The target is profilin from Dothideomycetes: MSWQAYIDTSLVGSGNVDSAAIFSVNGKDSWAHSANFKISADEMAELLKAFDDPNSAYANGLKINGEKYTVIQVLDNVLRTKKGKEGLVAAKTVQALIIAHHPESVLTNACSATVEQLAEYLKGVGY

The starting design is a 65-residue minibinder: DNEEEERRRSIRITRALIRMVRRMLRALPKAEKESGGESPEAERIFAILFAILGILNRILAELEQ

A model of the two together, with the target as the first chain:
Amino acid sequence: MSWQAYIDTSLVGSGNVDSAAIFSVNGKDSWAHSANFKISADEMAELLKAFDDPNSAYANGLKINGEKYTVIQVLDNVLRTKKGKEGLVAAKTVQALIIAHHPESVLTNACSATVEQLAEYLKGVGY
Amino acid sequence: DNEEEERRRSIRITRALIRMVRRMLRALPKAEKESGGESPEAERIFAILFAILGILNRILAELEQ
């Protein structure tokens, strides 16, 4: 299974995600991404910091793909954010970092459920 | 009552199905490797099983409300 296939079929194909990216868990290597869903090194650094020390991210929000999101919850290696009715969910596994955006037509909980399902699968197979 | 007993039975059945589908998903990479590497068939099977798991998880969440 290729990393792009996880994005295209499991995430976007679910109907709960319109753009996503998968990185190595340290954020250094991009393994796959949707077109026009790019995360800069500075954005990645702030995202990764938020998983371990979320207070600044709760206070300031996070910038991802050039857009600012309000951090709603950081719990159990899952980070949930919103921008109006849009949102973004990130989840860490052993070796991977999944980042997924949902449109206004999708609830953040539905996006989160889809991302978490993939994260649990990857953990189960060693990623 | 009978509705609550049916709900508990439905929860047990749904959890058993989820465990079964998760086991199949975890076994898929090993089966693919033993049959000579990556294949379009395995990708299709994965997509189907992953979708089924999503439906089962949603059903379970509704039953546990």
């Amino acid at each position: 299974m290729s990393w792009q296939a996880y994005i295209d079929t499991s995430l976007v194909g679910s109907g709960n995600v319109d753009s996503a990216a998968i990185f190595s868990v340290n954020g250094k290597d991009s393994w796959a991404h949707s077109a026009n869903f790019k995360i800069s090194a500075d954005e990645m650094a702030e995202l990764l910091k938020a998983f371990d020390d979320p207070n600044s991210a709760y206070a300031n929000g996070l910038k991802i793909n050039g857009e600012k999101y309000t951090v709603i919850q950081v719990l159990d290696n899952v980070l949930r954010t919103k921008k109006g009715k849009e949102g973004l969910v990130a989840a860490k596994t052993v070796q991977a970092l999944i980042i997924a955006h949902h449109p206004e037509s999708v609830l953040t909980n539905a996006c989160s459920a889809t991302v978490e399902q993939l994260a649990e699968y990857l953990k189960g197979v060693g990623y | 009552d009978n509705e609550e007993e049916e709900r508990r039975r439905s929860i047990r059945i749904t959890r058993a199905l989820i465990r079964m589908v998760r086991r199949m998903l975890r076994a898929l990479p090993k089966a693919e490797k033993e049959s000579g590497g990556e294949s379009p068939e395995a990708e299709r099977i994965f997509a189907i099983l992953f979708a089924i798991l999503g439906i089962l998880n949603r059903i379970l969440a509704e039953l546990e409300q």

The site includes the target's N-terminal Met1, the helix carrying Tyr6 and Ser10, and the C-terminal helix carrying Gln117, Leu118 and Tyr121. The binder's second helix supplies most of the starting contacts, through Glu43, Phe46, Phe50, Leu53 and Gly54, while its first helix adds Leu25 and Arg26.

All complexes here are computed models, and the binding outcomes are predictions drawn from them, not measurements. Each variant is made from and compared with the template, the best design so far.

## Variant 1: L25M/R26E/E38P/F50Y

With L25M/R26E/E38P/F50Y, predicted binding is weaker. In the template, binder Leu25 rests on target Tyr121, and binder Phe50 lies against target Ser10, Gln117 and Leu118. The variant has no reliable pose, so these changes cannot be separated from the charge reversal or the loop proline. The starting design remains the template.

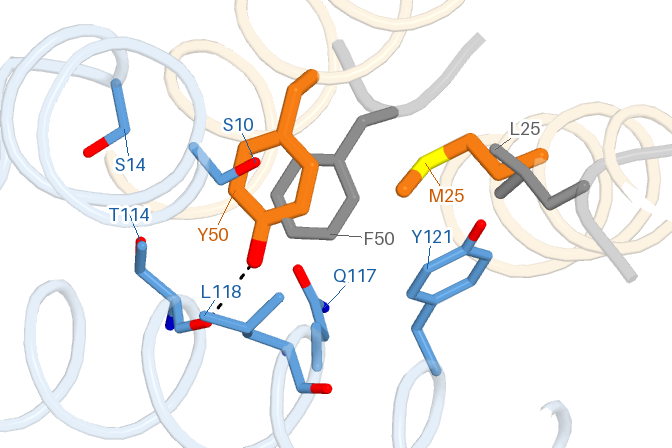
F50Y and L25M near target Ser10, Gln117, Leu118 and Tyr121, with old side chains gray, new ones orange and target residues blue. Each close-up shows one of several predicted models, with close polar atoms joined by dashes; a bond that most other predictions lack is treated as absent in the text.

## Variant 2: R26M/E43D/F50V/N57S

R26M/E43D/F50V/N57S comes out behind in the prediction, and its placement is uncertain. Valine at binder position 50 may be too small to span target Ser10, Gln117 and Leu118, although the binder residues touching target Gly124 and Met1 also change.

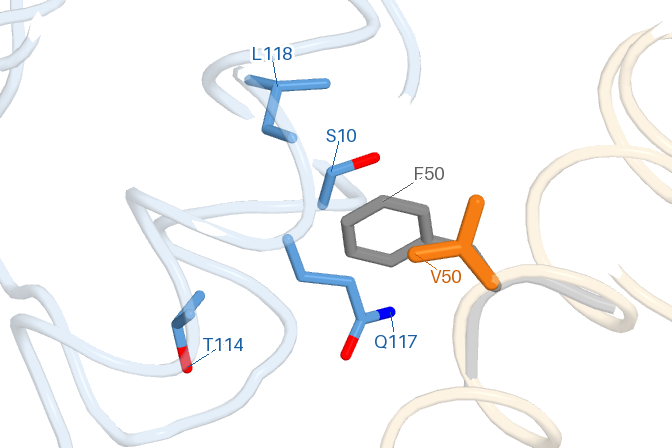
F50V, laid onto the earlier pose, with target Ser10, Thr114, Gln117 and Leu118.

## Variant 3: R58K

R58K leaves predicted affinity about the same. Neither arginine nor lysine at this position in the binder's second helix makes a lasting target contact, and the positive charge is conserved. The template keeps arginine.

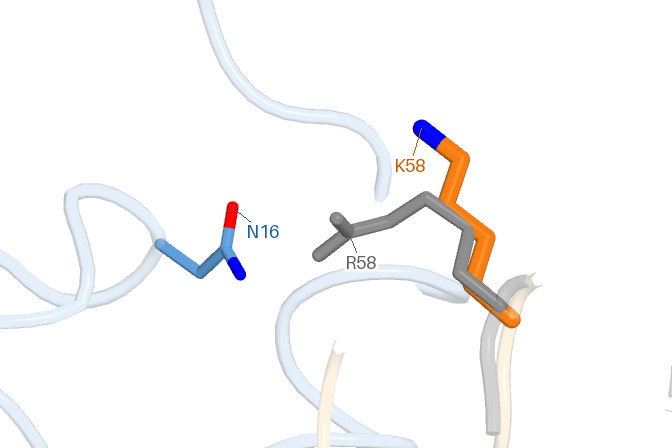
R58K with target Asn16.

## Variant 4: L25Q/P29V/F46M/R58V

L25Q/P29V/F46M/R58V is predicted to destabilize the complex. Binder Phe46 loses the ring that met target Met1, Tyr6 and Tyr121, and binder Leu25 turns polar. Either could erode hydrophobic packing, but no dependable pose shows which matters.

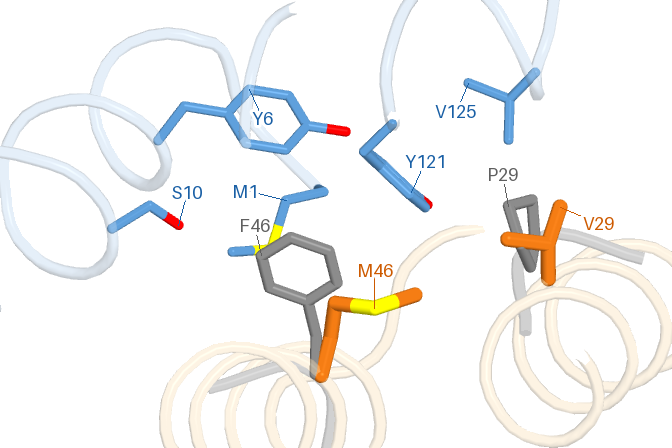
F46M and P29V, laid onto the earlier pose, with target Met1, Tyr6, Tyr121 and Val125.

## Variant 5: S35A/E38L/E43F/F50W

For S35A/E38L/E43F/F50W, predicted binding is much stronger. Binder Trp50 keeps the old packing against target Ser10, Gln117 and Leu118, extends to Tyr121, and hydrogen-bonds to Ser10. Its indole offers both a broad ring and an NH donor, which plausibly suits this partly polar surface.

Binder Phe43 covers target Met1, Ala5, Tyr6 and Thr9, where glutamate reached only Met1. Binder Ala35 engages the target's N-terminus, unlike the former serine, while binder Leu38 makes only glancing contact. The pose shifts too, so no single substitution earns the credit. All four enter the template.

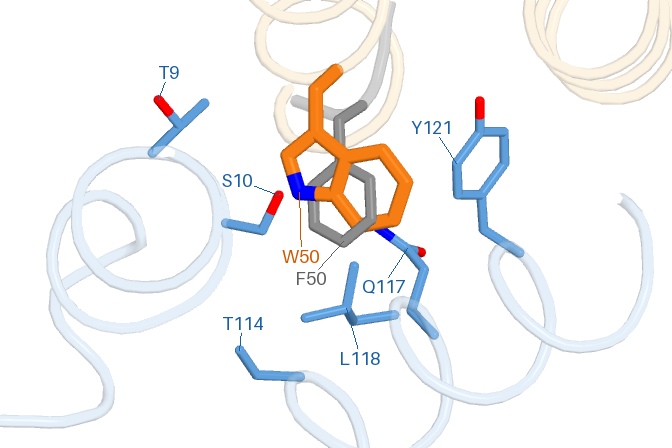
F50W with target Ser10, Gln117, Leu118 and Tyr121.

## Variant 6: L53I

Predicted affinity is lower with L53I. Binder Leu53 leans on target Gln117, which isoleucine hardly reaches, probably because it branches closer to the backbone. The hydrogen bond from binder Trp50 also moves from the side chain of target Ser10 to its backbone. Leucine stays.

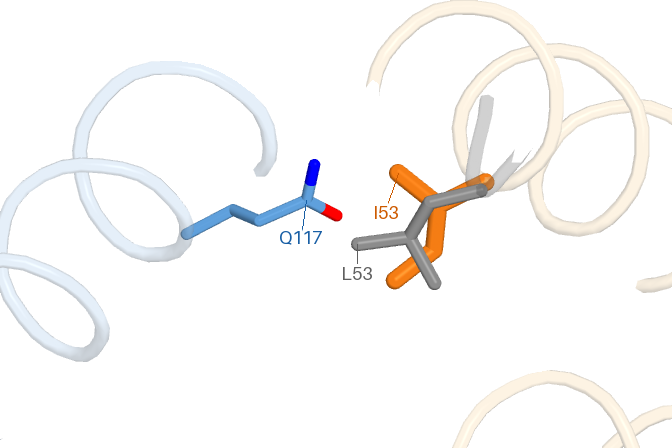
L53I with target Gln117.

## Variant 7: R22K/A35D/G37R/A42E

R22K/A35D/G37R/A42E comes out far behind in the prediction. Binder Lys22 gains a salt bridge to target Glu120, and binder Asp35 and Arg37 hydrogen-bond to target Tyr127. However, binder positions 34 and 35 lose their hold on the target's N-terminus. A charged aspartate may fit poorly where alanine lay against target Trp3 and Tyr6, and the new polar contacts apparently do not compensate.

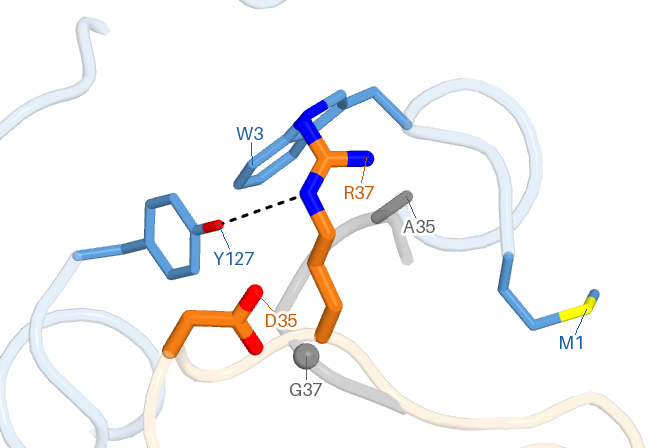
A35D and G37R with target Met1, Trp3 and Tyr127, the old binder laid onto the new pose.

## Variant 8: L38F

L38F is predicted to destabilize the complex severely. Leu38, in the binder's loop, only brushes target Met1, Tyr6 and Tyr121, so its contacts do not explain a loss this large. A rigid ring might crowd the loop, but the variant cannot be placed with confidence.

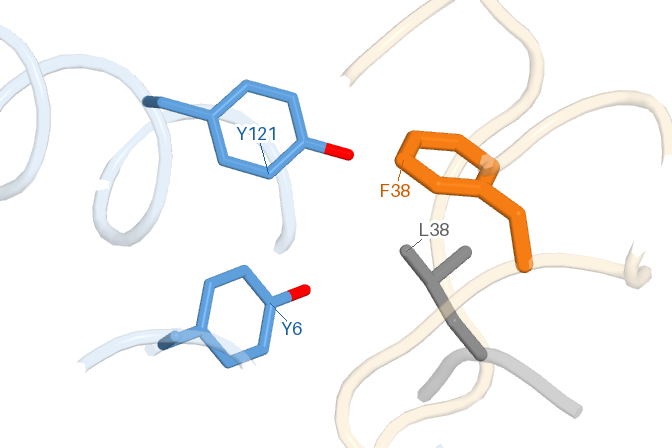
L38F with target Tyr6 and Tyr121.

## Variant 9: F43Y

F43Y comes out ahead in the prediction. The binder's ring still lies against target Met1 and Ala5, leaves Tyr6, and now hydrogen-bonds to Thr9. The pose shifts, bringing binder Arg22 onto target Gln117 and binder Pro29 onto target Tyr121, while hydrogen bonds to the backbone of target Met1 are lost. The gain may reflect the new hydroxyl, the reseating, or both. Tyr43 joins the template.

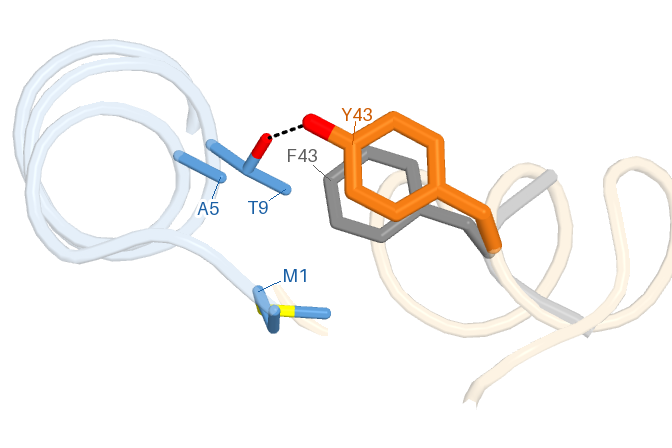
F43Y with target Met1, Ala5 and Thr9, the old binder laid onto the new pose.

## Variant 10: L38I/G54T/N57L/Q65L

Predicted binding is much weaker for L38I/G54T/N57L/Q65L. Leucine cannot make the hydrogen bonds from binder Asn57 to target Thr114 and Gln117. Binder Thr54 bonds to target Gln117, but glycine's backbone bond to target Asn16 is gone. Binder positions 38 and 65 also release target Met1 and Leu107, respectively. The pose shifts, and these scattered losses may add up.

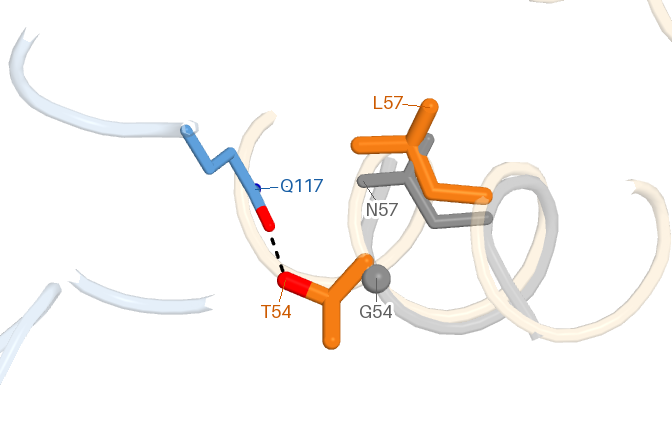
N57L and G54T with target Gln117, the old binder laid onto the new pose.

## Variant 11: P29A

P29A is predicted to stabilize the complex. Alanine keeps the contact with target Tyr121 but not Val125, and binder Glu32 gains a hydrogen bond to the backbone of target Met1. Some packing on target Met1 and Ala5 is lost. The benefit may lie in the binder's first helix, where alanine restores the backbone NH that proline lacks. Ala29 is carried forward.

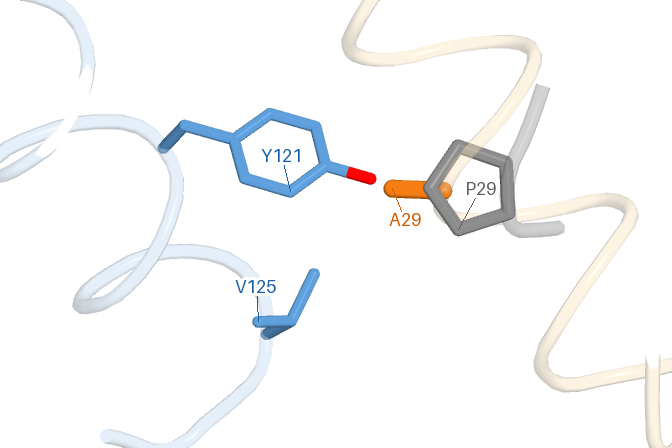
P29A with target Tyr121 and Val125.

## Variant 12: E32F/F46I/A51Y/N57I

With E32F/F46I/A51Y/N57I, predicted affinity is far lower. Binder Ile46 gives up nearly all of phenylalanine's packing against target Met1, Tyr6, Thr9 and Tyr121. Binder Ile57 cannot hydrogen-bond to target Thr114 or Gln117, and binder position 32 loses its bond to target Met1. Both the aromatic and the polar losses probably contribute.

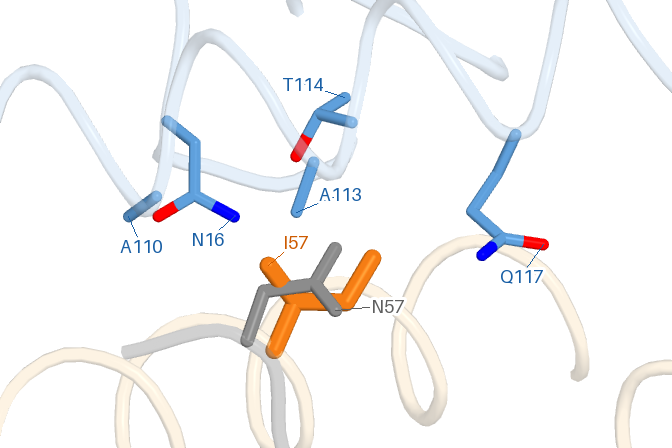
N57I with target Ala110, Ala113, Thr114 and Gln117.

## Variant 13: N57Q

N57Q comes out level in the prediction. The longer amide still hydrogen-bonds to target Thr114 and trades the bond to Gln117 for bonds to the target's backbone. Binder Arg22 gains polar contacts with target Gln117 and Glu120, while binder Trp50 leaves target Tyr121. Gains and losses appear to cancel, and the template keeps asparagine.

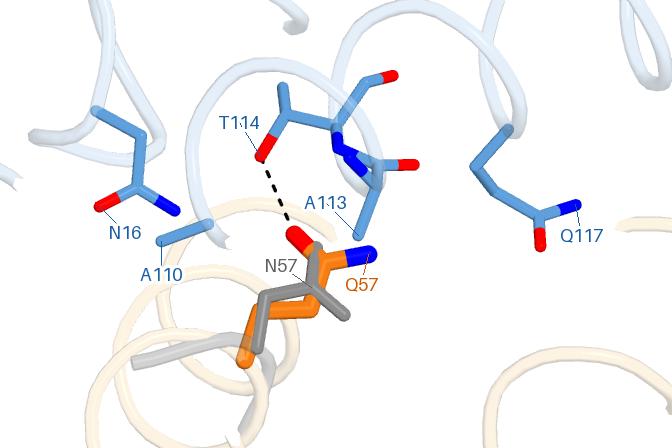
N57Q with target Ala113, Thr114 and Gln117.

## Variant 14: A51E/I55L/R58Q/A61S

A51E/I55L/R58Q/A61S gives weaker predicted binding. In this template, binder Arg58 hydrogen-bonds to target Asn16 and the backbone of Ser14, and the shorter glutamine makes neither bond. That loss may outweigh the new bond from binder Ser61 to the backbone of target Ala110. Binder positions 51 and 55 remain marginal.

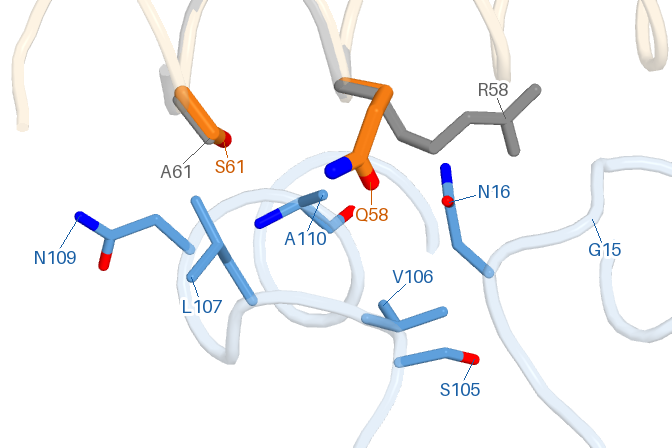
R58Q and A61S with target Asn16, Leu107, Asn109 and Ala110.

## Variant 15: R22Q/L25V/R58E/A61S

R22Q/L25V/R58E/A61S falls far behind in the prediction, with no trustworthy pose. Glutamate cannot donate hydrogen bonds as binder Arg58 does, and valine shortens the binder side chain resting on target Tyr121. Both are plausible causes, but neither is isolated.

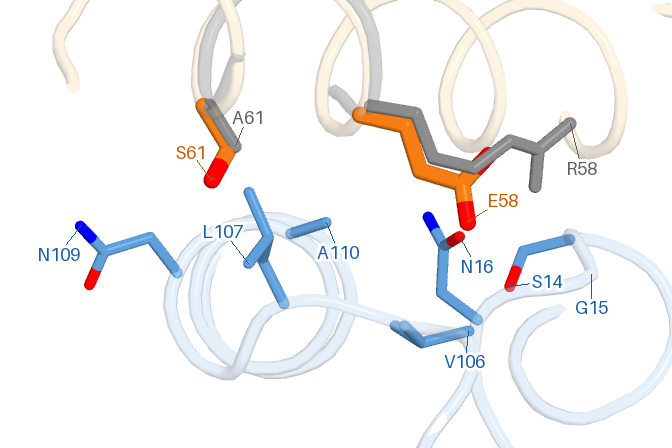
R58E and A61S, laid onto the earlier pose, with target Ser14, Asn16, Leu107 and Ala110.

## Variant 16: Y43F/F46I/R58I/A61G

Predicted affinity is much lower for Y43F/F46I/R58I/A61G, and the binding geometry is unresolved. The binder loses the Tyr43 hydroxyl, the Phe46 ring, the Arg58 donors and the Ala61 methyl that sits against target Leu107, Asn109 and Ala110. Contacts probably suffer all along its second helix.

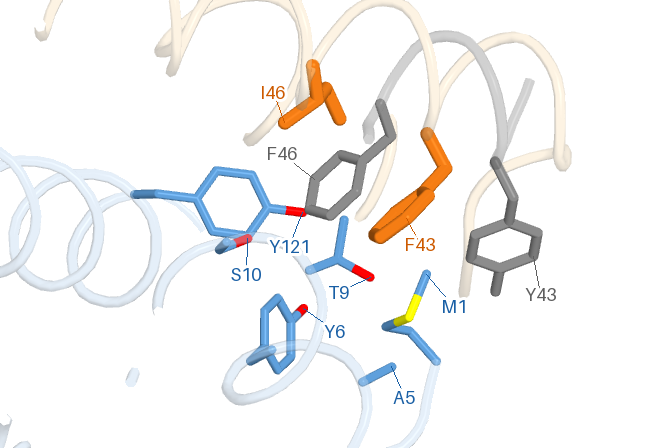
F46I and Y43F with target Met1, Tyr6, Thr9 and Tyr121.

## Variant 17: A29L/F46P/R58Y/A61G

A29L/F46P/R58Y/A61G is predicted to destabilize the complex greatly. Every replaced binder residue touches the target in the template, and proline and glycine both tend to disrupt helices. Damage to the second helix is a reasonable guess, though no convincing pose emerges.

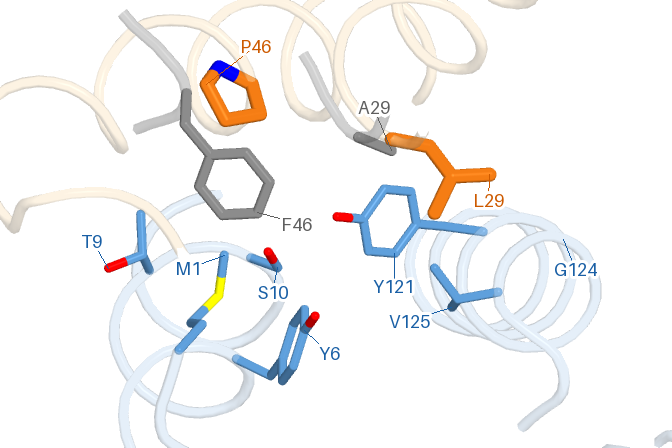
F46P and A29L with target Met1, Tyr6, Tyr121 and Val125.

## Variant 18: A51Y

With A51Y, predicted binding is essentially unchanged, and the template keeps alanine. Both side chains merely graze target Gly13 and Ser14, so this position seems to have room to spare. This suggests that the loss in variant 12 came mainly from its other substitutions.

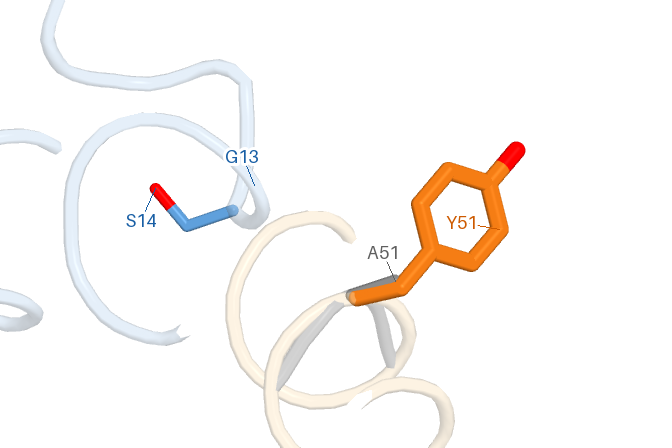
A51Y with target Gly13 and Ser14.

## Variant 19: A47V/G54Q/I55L/A61S

A47V/G54Q/I55L/A61S makes predicted binding much weaker. Binder Gln54 hydrogen-bonds to target Thr114 and Gln117 in place of glycine's backbone bond to target Asn16. The pose shifts, binder position 61 disengages, and binder Glu32 and Phe46 lose target Met1. As in variant 10, a side chain at binder position 54 may prevent close approach, though it is never tested alone.

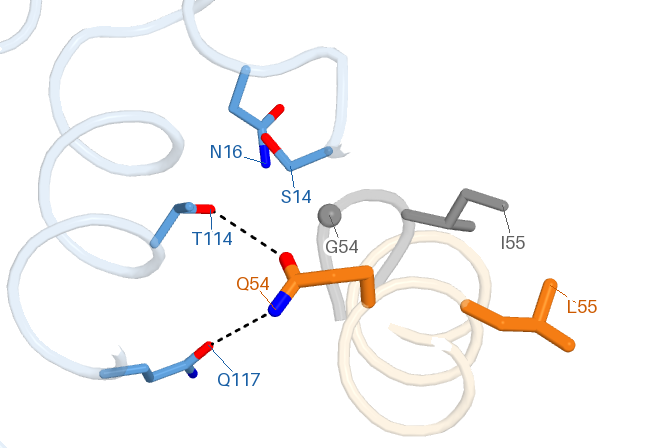
G54Q and I55L with target Ser14, Asn16, Thr114 and Gln117.

## What the predictions favor

The best design is variant 11, which carries P29A/S35A/E38L/E43Y/F50W and is predicted to bind far more strongly than the start: DNEEEERRRSIRITRALIRMVRRMLRALAKAEKEAGGLSPEAYRIFAILWAILGILNRILAELEQ

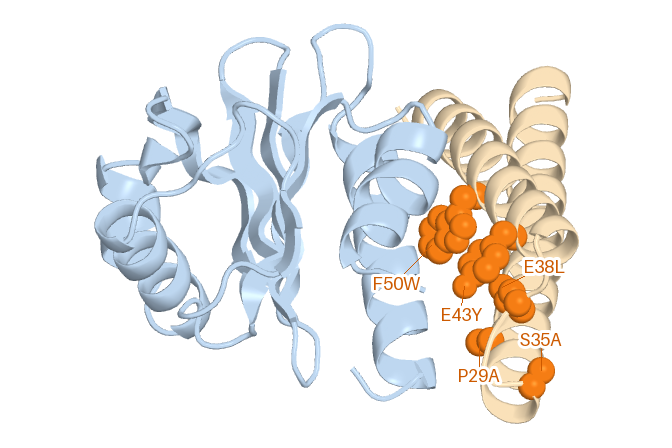
The final complex, with the target pale blue, the binder pale orange and side chains that differ from the start as orange spheres.

The predictions favor a row of aromatic residues on the binder's second helix: Tyr43 against target Met1, Phe46 against target Met1, Tyr6, Thr9 and Tyr121, and Trp50 bridging target Ser10 and the C-terminal helix. Binder position 53 does better with leucine than isoleucine beside target Gln117.

Farther along, the favored pattern is small or polar, although the evidence comes mostly from combined substitutions. The binder has glycine at 54, an amide at 57 for target Thr114, arginine at 58 for target Ser14 and Asn16, and alanine at 61 near target Leu107. On its first helix, Leu25 and Ala29 cover target Tyr121, with alanine preferred over proline.

The models argue against phenylalanine at binder position 38. They also disfavor combinations that remove the binder's rings at 46 or 50, put aspartate at 35, add bulk at 54, or strip the hydrogen bonds at 57 and 58, even when new contacts form elsewhere.